# Fitting a nanobody to a phage head morphogenesis domain protein

The surface this nanobody covers is almost entirely helical, with tyrosine, tryptophan and leucine side chains set among glutamines and a few charged residues. It belongs to a phage head morphogenesis domain-containing protein from Mycobacteriales.

Target sequence: MTPGELAEQFELYVDQLGDKLSVALIAAYEQWQAGTLTTAEFEAVFIQLVGTMNAYARTGADWLGSVYLASTPKGTTLVTVAGETARLADAAATLVALLDTADDLKTQLDRIGRNEPTEAAQQQLVHTYNVHEVPGYRRRLNAGACELCVWLQKKHLDPEGIGYIYPTDKLMHRHTGCRCTPVPATRIERTAA

Starting nanobody: QVQLQESGGGLVQAGGSLRLSCAASGYSFSILIMAWYRQAPGKEREFVAAILPAGATLYADSVKGRFTISRDNAKNTVYLQMNSLKPEDTAVYYCAAFKPAPFRFKDYWGQGTQVTVSS

Co-folded model of the target and the binder:
């Protein structure tokens, strides 16, 4: 399987996690709206569902990174990310506070569900490359990448067509919904801007 | 691979109780999302209850307050305690596990156990 084919298969995996997470969050929200799930139960379910799917995304991302590097996994998966539980608790509290004023909490939950595992996977890949002391990484566009993602790849600004090479101690630039894949760079890193 | 085997189904009178068990093998049980679904004749399979790795639970409205899902990670087993059973609860009950695998998320299902609630 080529590196591009591996990235596509992993993208489908992360999309599946996002789809399942979105459906589950909306179902929990509907039970909360109906009064059959308490606020405390909704918050616990939200934190644990998102946390679980993010952990699944990180596990898969660490495996992908190890395959790219032709190495065995070194136990580099970030099982627990500092501050994630607190951040998710704040997000849940914000959703609850918007109950009386929000028209589209289902849309917001769908956005959260689709974005969280993707971001977790991207962050894990960069971490995996850092631990393996890879010199740098570059952005691989997904199918249907938006105009901003194409610009961030910087193909237009690089006549050699290699794009911007990130150091592994810096996260890839992203916007909400970004599905690009960090891939290891084999060239000597240029001085970053 | 995850293999799931349900047990504990049977015939019970309305108002009675049953406890279903689902033994899981072939993967680390403690990280799995576990669930129960049921399917009555002529109807679509429907969600009953789920339990997350960290212990949070969800229930269908029709069973909340009567059914309790729990897990025993030491025994790789999930349970469904069903109290105050009604004829409407008659169905084949399926255990499900939702597991990450490299490059895909997989749904695993048991073969089902019949629960029949007589009037």
């Amino acid at each position: 399987m080529t590196p591009g084919e591996l990235a596509e298969q992993f993208e489908l995996y992360v999309d599946q996690l996002g789809d399942k997470l979105s459906v589950a969050l909306i179902a929990a929200y509907e039970q909360w709206q109906a009064g059959t799930l308490t606020t405390a139960e909704f918050e616990a379910v939200f934190i644990q569902l998102v946390g679980t799917m993010n952990a699944y995304a990180r596990t898969g991302a660490d495996w992908l990174g190890s395959v790219y590097l032709a190495s065995t996994p070194k136990g580099t998966t970030l099982v627990t990310v500092a501050g994630e539980t607190a951040r998710l608790a704040d997000a849940a509290a914000t959703l609850v506070a918007l109950l009386d004023t929000a028209d589209d909490l289902k849309t917001q939950l769908d956005r959260i569900g689709r974005n969280e595992p993707t971001e977790a996977a991207q962050q894990q890949l960069v971490h995996t490359y850092n631990v393996h002391e890879v010199p740098g990484y570059r952005r691989r566009l997904n199918a249907g990448a938006c105009e901003l993602c194409v610009w961030l790849q910087k193909k237009h600004l690089d006549p050699e067509g290699i794009g911007y090479i990130y150091p592994t101690d810096k996260l890839m630039h992203r916007h909400t919904g970004c599905r690009c894949t960090p891939v290891p760079a084999t060239r000597i890193e240029r001085t970053a801007a | 691979q995850v293999q799931l085997q349900e047990s504990g189904g049977g015939l019970v009178q309305a108002g009675g109780s049953l406890r279903l068990s689902c033994a899981a093998s072939g993967y680390s049980f403690s990280i799995l999302i576990m669930a129960w679904y049921r399917q009555a004749p002529g109807k679509e399979r429907e969600f009953v209850a789920a339990i997350l790795p960290a212990g949070a639970t969800l229930y269908a409205d029709s069973v909340k307050g009567r059914f309790t899902i729990s897990r025993d990670n030491a025994k790789n087993t999930v349970y469904l305690q069903m109290n105050s059973l009604k004829p409407e609860d008659t169905a084949v009950y399926y255990c499900a596990a939702f597991k990450p695998a490299p490059f895909r998320f997989k749904d695993y299902w048991g073969q089902g156990t019949q629960v029949t609630v007589s009037s």

Residues are numbered sequentially along each chain, without an antibody numbering scheme. At the start, the binder's CDR2 loop lies against target Val45, Gln48, Leu49 and Thr52, while CDR1 makes a backbone hydrogen bond to target Tyr56. CDR3 covers a patch that includes target Tyr13, Tyr56 and Trp63, and the framework reaches target Thr36 and Glu41.

All structures and substitution effects here come from computational prediction, and none is measured. Each variant is built from the best design so far, called the reference, and compared with it. Substitutions always refer to the binder.

## 1. A54N/P100F/R104L

Problem: Binder Ala54 in CDR2 rests on target Gln48. In CDR3, Pro100 sits against target Tyr56, and Arg104 grazes target Tyr13 and Gln16. What comes of enlarging the first two and making the third hydrophobic?

Solution: Predicted binding is sharply reduced, and the starting design remains the reference. The variant has no reliable placement on the target, so its contacts cannot show which substitution is responsible.

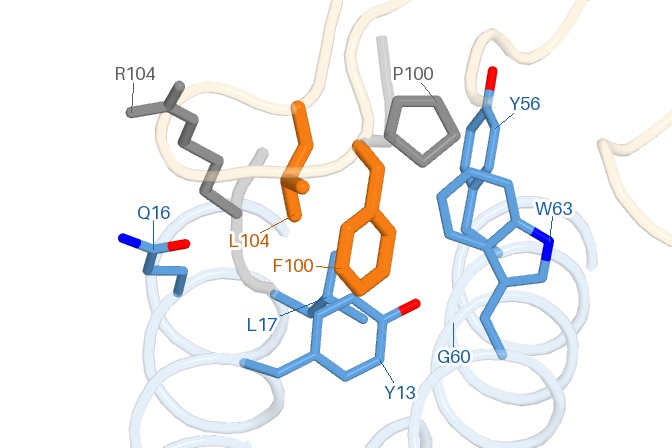
P100F and R104L, with old side chains in gray and new ones in orange, near target Tyr13, Tyr56 and Trp63 in blue. Throughout, dashed lines are the polar contacts of just the one model drawn; the text counts only contacts that most of the models share.

## 2. L58V/P102V/F105Y

Problem: Binder Leu58 touches target Leu37, and binder Pro102 meets target Trp63. Phe105 in CDR3 lies among target Tyr13, Gln16, Leu17, Lys20 and Tyr56. How do two valines and a tyrosine compare?

Solution: The set is expected to hurt badly and is dropped. No dependable complex emerges. The added hydroxyl at binder position 105 may be hard to bury among partly nonpolar neighbors, though either valine could also contribute.

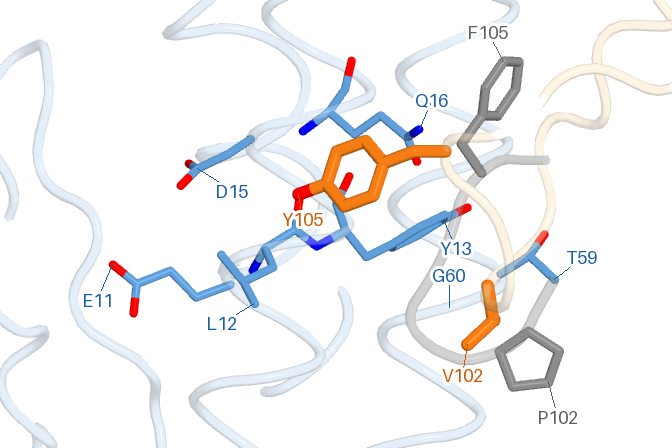
F105Y and P102V, laid onto the reference pose near target Tyr13, Gln16 and Thr59.

## 3. A54I/A56S

Problem: Binder Ala54 and Ala56 both contact target Gln48. The latter alanine also hydrogen-bonds to it through the backbone and touches target Val45. What happens with a branched side chain and a hydroxyl in this CDR2 turn?

Solution: Predicted binding falls steeply, so both alanines stay. The binder's position becomes uncertain. A turn close enough to bond through its backbone plausibly has little room for extra atoms.

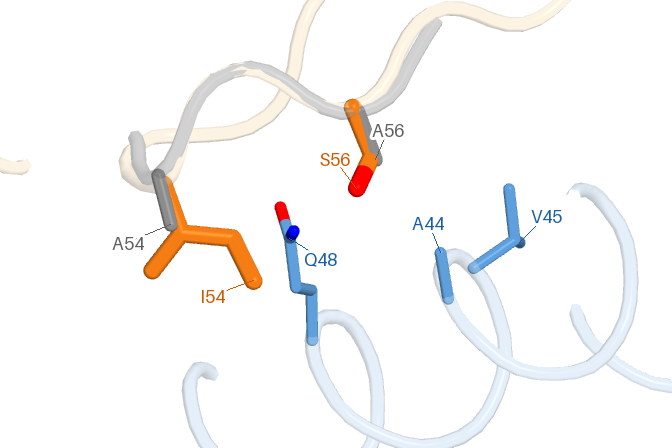
A54I and A56S on the reference pose, beside target Ala44, Val45 and Gln48.

## 4. L52I/Y59W/R104F

Problem: Binder Leu52 lies against target Gln48 and Leu49, binder Tyr59 makes a backbone hydrogen bond to target Gln31, and binder Arg104 only skims the surface. What do a leucine isomer and two aromatic replacements do?

Solution: They are expected to hurt greatly, and the reference stands. There is no trustworthy geometry to inspect. Isoleucine branches nearer the backbone than leucine and might fit the helix less well, but the aromatics remain suspects too.

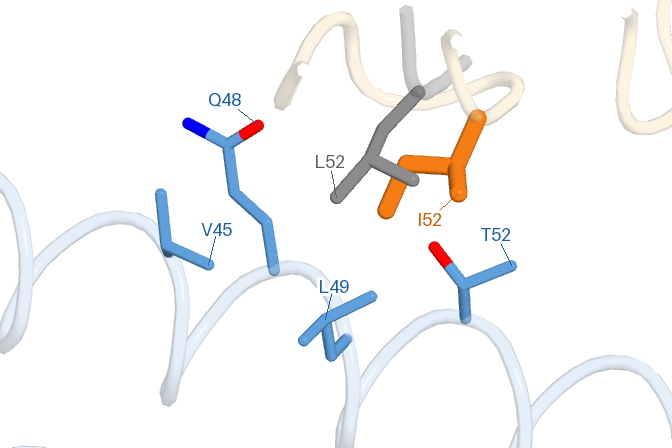
L52I beside target Val45, Gln48, Leu49 and Thr52.

## 5. L32M/P100I/P102R

Problem: Leu32 in CDR1 brushes target Tyr56, while binder Pro100 and Pro102 rest on target Tyr56 and Trp63, respectively. What follows when the leucine becomes methionine and both prolines are replaced?

Solution: Predicted binding is greatly improved, and this variant becomes the reference. Binder Met32 remains peripheral, Ile100 reaches target Tyr13 as well as Tyr56, and binder Arg102 keeps the contact with target Trp63.

Elsewhere in CDR3, Phe103 gains contact with target Gly60, Arg104 hydrogen-bonds to target Gln9, and Phe105 meets target Met53, although binder Asp107 loses its salt bridge to target Lys20. Removing two rigid prolines may let the loop settle differently, but no single substitution can take the credit.

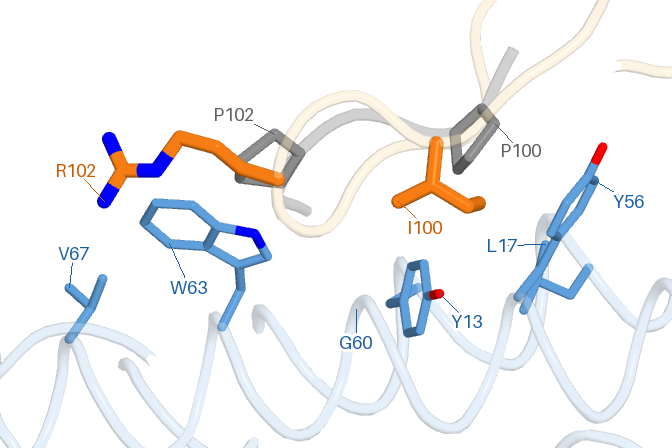
P100I and P102R near target Tyr13, Tyr56 and Trp63.

## 6. A54R/F98I

Problem: Binder Ala54 sits on target Gln48, and Phe98 in CDR3 has only glancing contact with target Tyr56. How do arginine and isoleucine fare in their places?

Solution: The pair brings a large drop in predicted binding and is not kept. The complex is too uncertain to interpret, though a long, charged arginine could crowd the CDR2 turn.

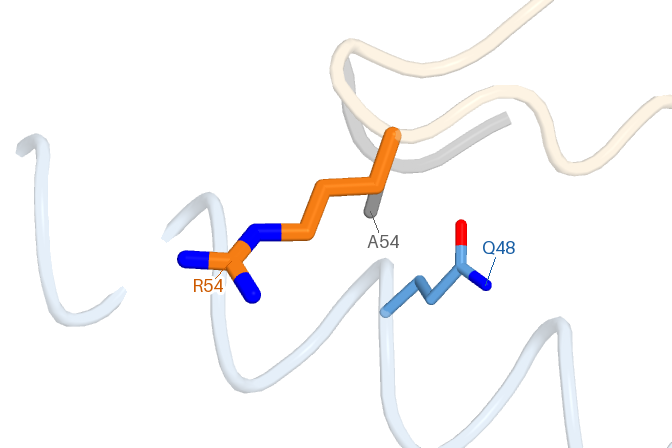
A54R, superimposed on the reference pose next to target Gln48.

## 7. I100P/F105L

Problem: Binder Ile100 contacts target Tyr13 and Tyr56. Binder Phe105 contacts target Gln16, Leu17, Lys20, Met53 and Tyr56. What is the effect of restoring the proline and exchanging the aromatic ring for leucine?

Solution: This is expected to help, and both substitutions are carried forward. Binder Pro100 rests on target Tyr56, and binder Leu105 on target Lys20 and Tyr56. Binder Phe103 picks up target Phe10 and Tyr13, and framework Asp61 bonds to target Gln31. Hydrogen bonds from binder Ile33 to target Tyr56 and from binder Arg104 to target Gln9 disappear.

These mixed changes do not clearly explain the gain. They do suggest that the binder needs neither isoleucine at 100 nor a ring at 105.

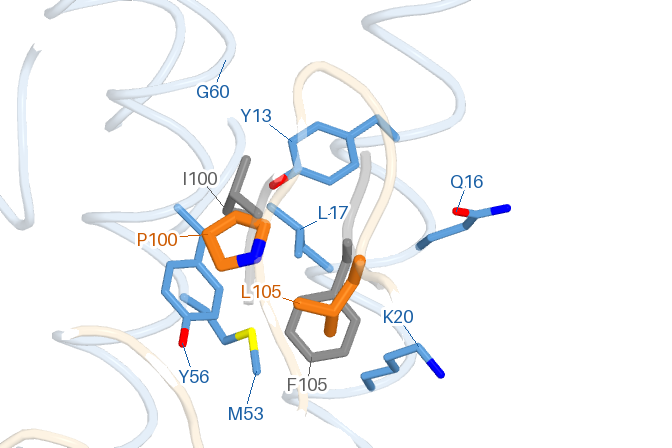
I100P and F105L among target Tyr13, Lys20, Met53 and Tyr56.

## 8. L52W/P100K

Problem: Binder Leu52 leans on target Gln48 and Leu49, and binder Pro100 on target Tyr56. How does the interface respond to a tryptophan and a lysine?

Solution: Predicted binding is much reduced, leaving the reference in place. No convincing arrangement is found. Tryptophan may be too large for the leucine's space, and lysine may bring a charge where compact, nonpolar packing is preferred.

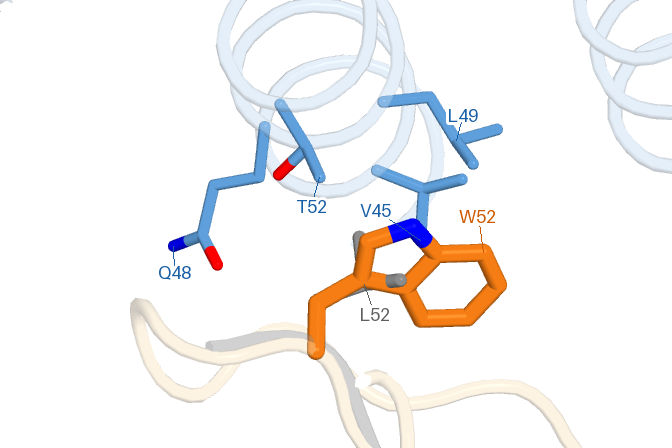
L52W, placed on the reference pose by target Gln48, Leu49 and Thr52.

## 9. F98M/R102G/F103T

Problem: In CDR3, Phe98 grazes target Tyr56, Arg102 lies on target Trp63, and Phe103 spreads across target Gln9, Phe10, Tyr13, Gly60 and Leu64. What happens when all three become smaller?

Solution: Predicted binding is improved, making this the new reference. Binder Met98 lies against target Lys20 and forms a backbone hydrogen bond to target Tyr56. Binder Gly102 makes little contact, while Thr103 hydrogen-bonds to target Gln9 and nestles against target Tyr13, Trp63 and Leu64.

Backbone hydrogen bonds also return between binder Ile33 and target Tyr56, and between binder Leu105 and target Gln16. Binder Pro100 now reaches target Thr59. A slimmer, more flexible loop may align its polar groups better, an inference that applies to the three substitutions together.

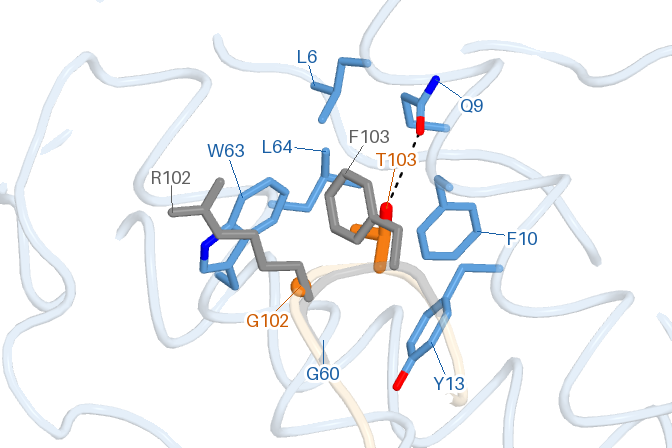
R102G and F103T near target Gln9, Tyr13, Trp63 and Leu64.

## 10. A54N/A56T/P100F

Problem: Binder Ala54 and Ala56 lie against target Gln48, and binder Pro100 touches target Tyr56 and Thr59. What does a larger side chain at each site do?

Solution: The combination is expected to hurt severely and is set aside. It yields no credible bound structure. It shares A54N/P100F with variant 1, which points to crowding at one or both sites without separating them.

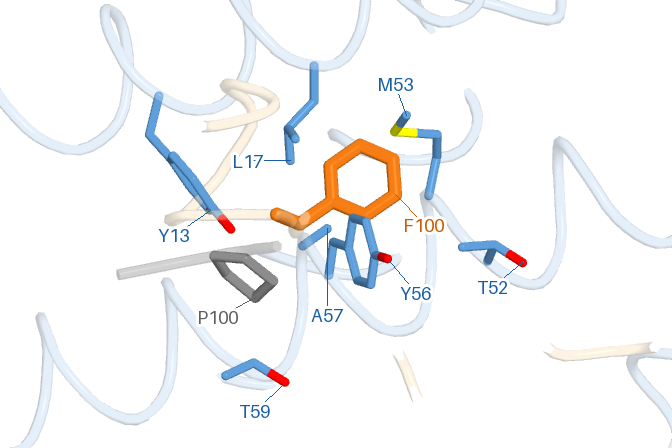
P100F, overlaid on the reference pose near target Tyr13, Tyr56 and Thr59.

## 11. L52Y/A56V/K99E

Problem: In CDR2, Leu52 and Ala56 together cover target Val45, Gln48 and Leu49. Binder Lys99 just reaches target Tyr56. What results from adding bulk to CDR2 and reversing a CDR3 charge?

Solution: A steep loss of predicted binding follows, so the reference is retained. The binder's placement is unresolved. Overfilling the CDR2 contact would fit earlier results, but the charge reversal could matter as well.

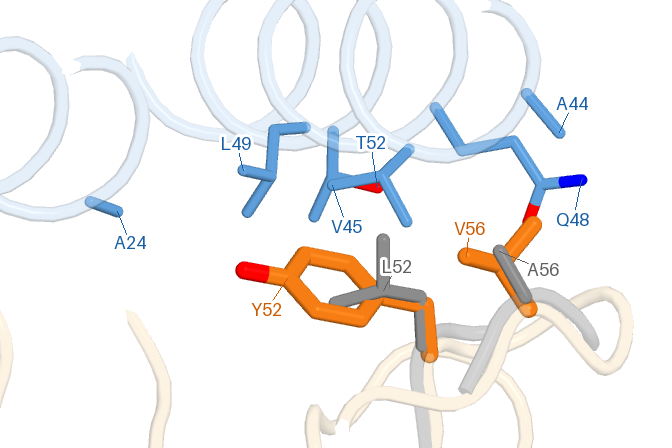
L52Y and A56V on the reference pose, facing target Val45, Gln48 and Leu49.

## 12. A54T/T57Y/M98E

Problem: Binder Ala54 contacts target Gln48, binder Thr57 skims target Val45, and binder Met98 lies along target Lys20. How do threonine, tyrosine and glutamate perform here?

Solution: Predicted binding is strongly reduced, and none is adopted. Glutamate might in principle pair with the target lysine, but no reliable complex supports that. Lost nonpolar contact from methionine and a bulkier CDR2 are both possible causes.

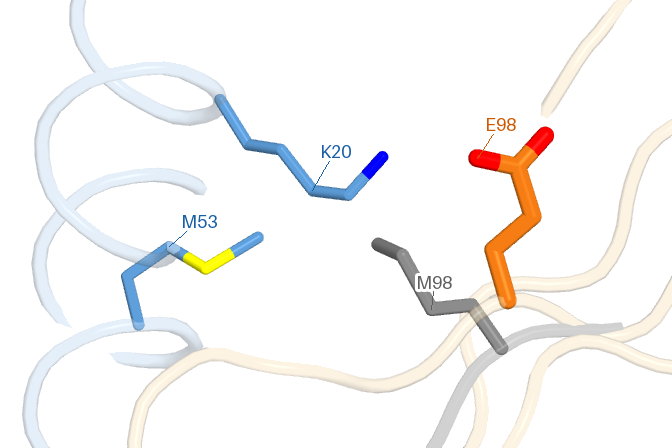
M98E, laid onto the reference pose beside target Lys20 and Met53.

## 13. A54E/M98Q

Problem: Binder Ala54 faces target Gln48, and binder Met98 faces target Lys20. What if the first becomes acidic and the second becomes glutamine, which is neutral and close to methionine in length?

Solution: These substitutions are also expected to hurt considerably, and the reference holds. Again the bound geometry is uncertain. Glutamine may be too polar, although replacing binder Ala54 could account for the loss on its own.

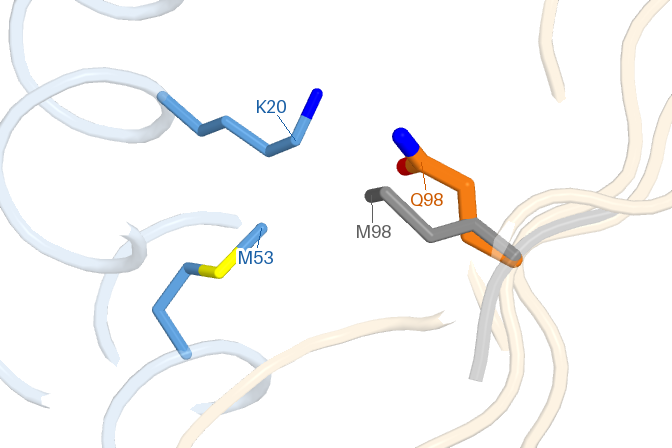
M98Q in the reference pose, with target Lys20 and Met53.

## 14. A54V/P100F/T103F

Problem: Binder Ala54 meets target Gln48, and binder Pro100 meets target Tyr56 and Thr59. Binder Thr103 bonds to target Gln9 and touches target Tyr13, Trp63 and Leu64. What do larger hydrophobic residues do at all three?

Solution: Predicted binding drops heavily, and the variant is discarded. No well-defined complex results. Phenylalanine cannot make threonine's side-chain hydrogen bond, but earlier references accommodate it at 103, so suspicion falls more on A54V and P100F.

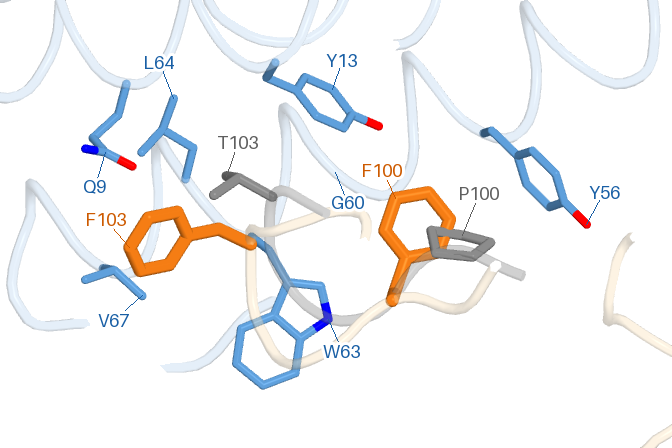
P100F and T103F near target Gln9, Tyr13, Tyr56 and Trp63.

## 15. P53N/M98F/R104Q

Problem: Pro53 in CDR2 sits on target Thr52, binder Met98 lies against target Lys20, and binder Arg104 brushes target Tyr13 and Gln16. What comes of two amides and a return to phenylalanine?

Solution: Predicted binding is far lower, so the reference stays. Binder Asn53 hydrogen-bonds to target Thr52, and binder Gln104 remains marginal. Binder Phe98 keeps the backbone bond to target Tyr56 but lacks the packing against target Lys20, and framework Asp61 loses its bond to target Gln31. The new hydrogen bond may not repay the loss of proline's rigidity and methionine's contact.

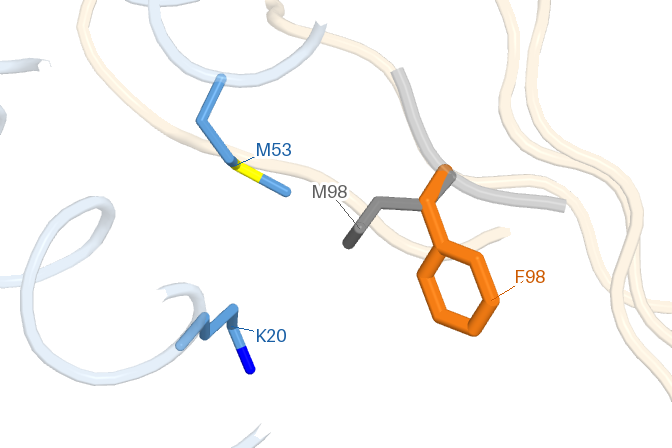
M98F beside target Lys20 and Met53.

## What this target wants from a binder

The best design is variant 9, which carries L32M/F98M/P102G/F103T/F105L relative to the start. Its predicted binding is greatly improved over the starting design, and its interface is modelled with confidence.

Final nanobody: QVQLQESGGGLVQAGGSLRLSCAASGYSFSIMIMAWYRQAPGKEREFVAAILPAGATLYADSVKGRFTISRDNAKNTVYLQMNSLKPEDTAVYYCAAMKPAGTRLKDYWGQGTQVTVSS

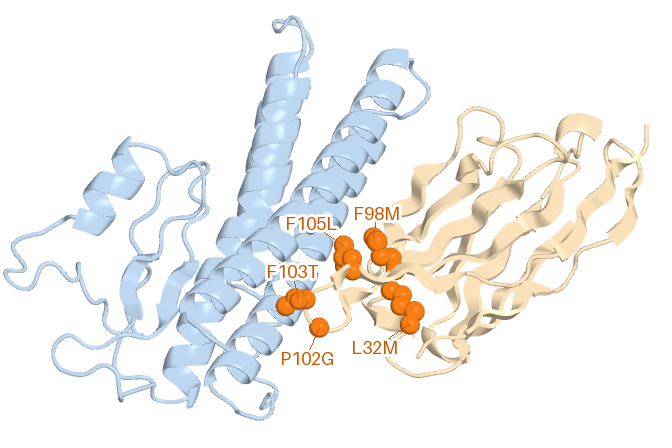
The whole final complex, with the target in pale blue, the binder in pale orange and side chains that differ from the start as orange spheres.

Against target Val45, Gln48, Leu49 and Thr52, the predictions favor a compact CDR2 with Leu52, Pro53 and the small Ala54, Gly55 and Ala56. Binder Ile31 and Ile33 hold target Tyr56 through backbone hydrogen bonds. Charged framework residues Asp61 and Lys64 supply polar partners for target Gln31, Thr36 and Glu41.

In CDR3, they favor modest side chains: flexible, nonpolar Met98 against target Lys20, compact Pro100 against target Tyr56, and Gly102 followed by a small, polar Thr103 that bonds to target Gln9. The binder's hydrophobic Leu105 fills the site lined by target Leu17, Lys20, Met53 and Tyr56.

The predictions disfavor variants that replace binder Leu52, enlarge Ala54 or Ala56, put phenylalanine or lysine at 100, or make position 98 polar. Because these substitutions always come with others, each warning is an inference from a pattern. Overall, the predictions favor close backbone contact and well-fitted side chains over added bulk.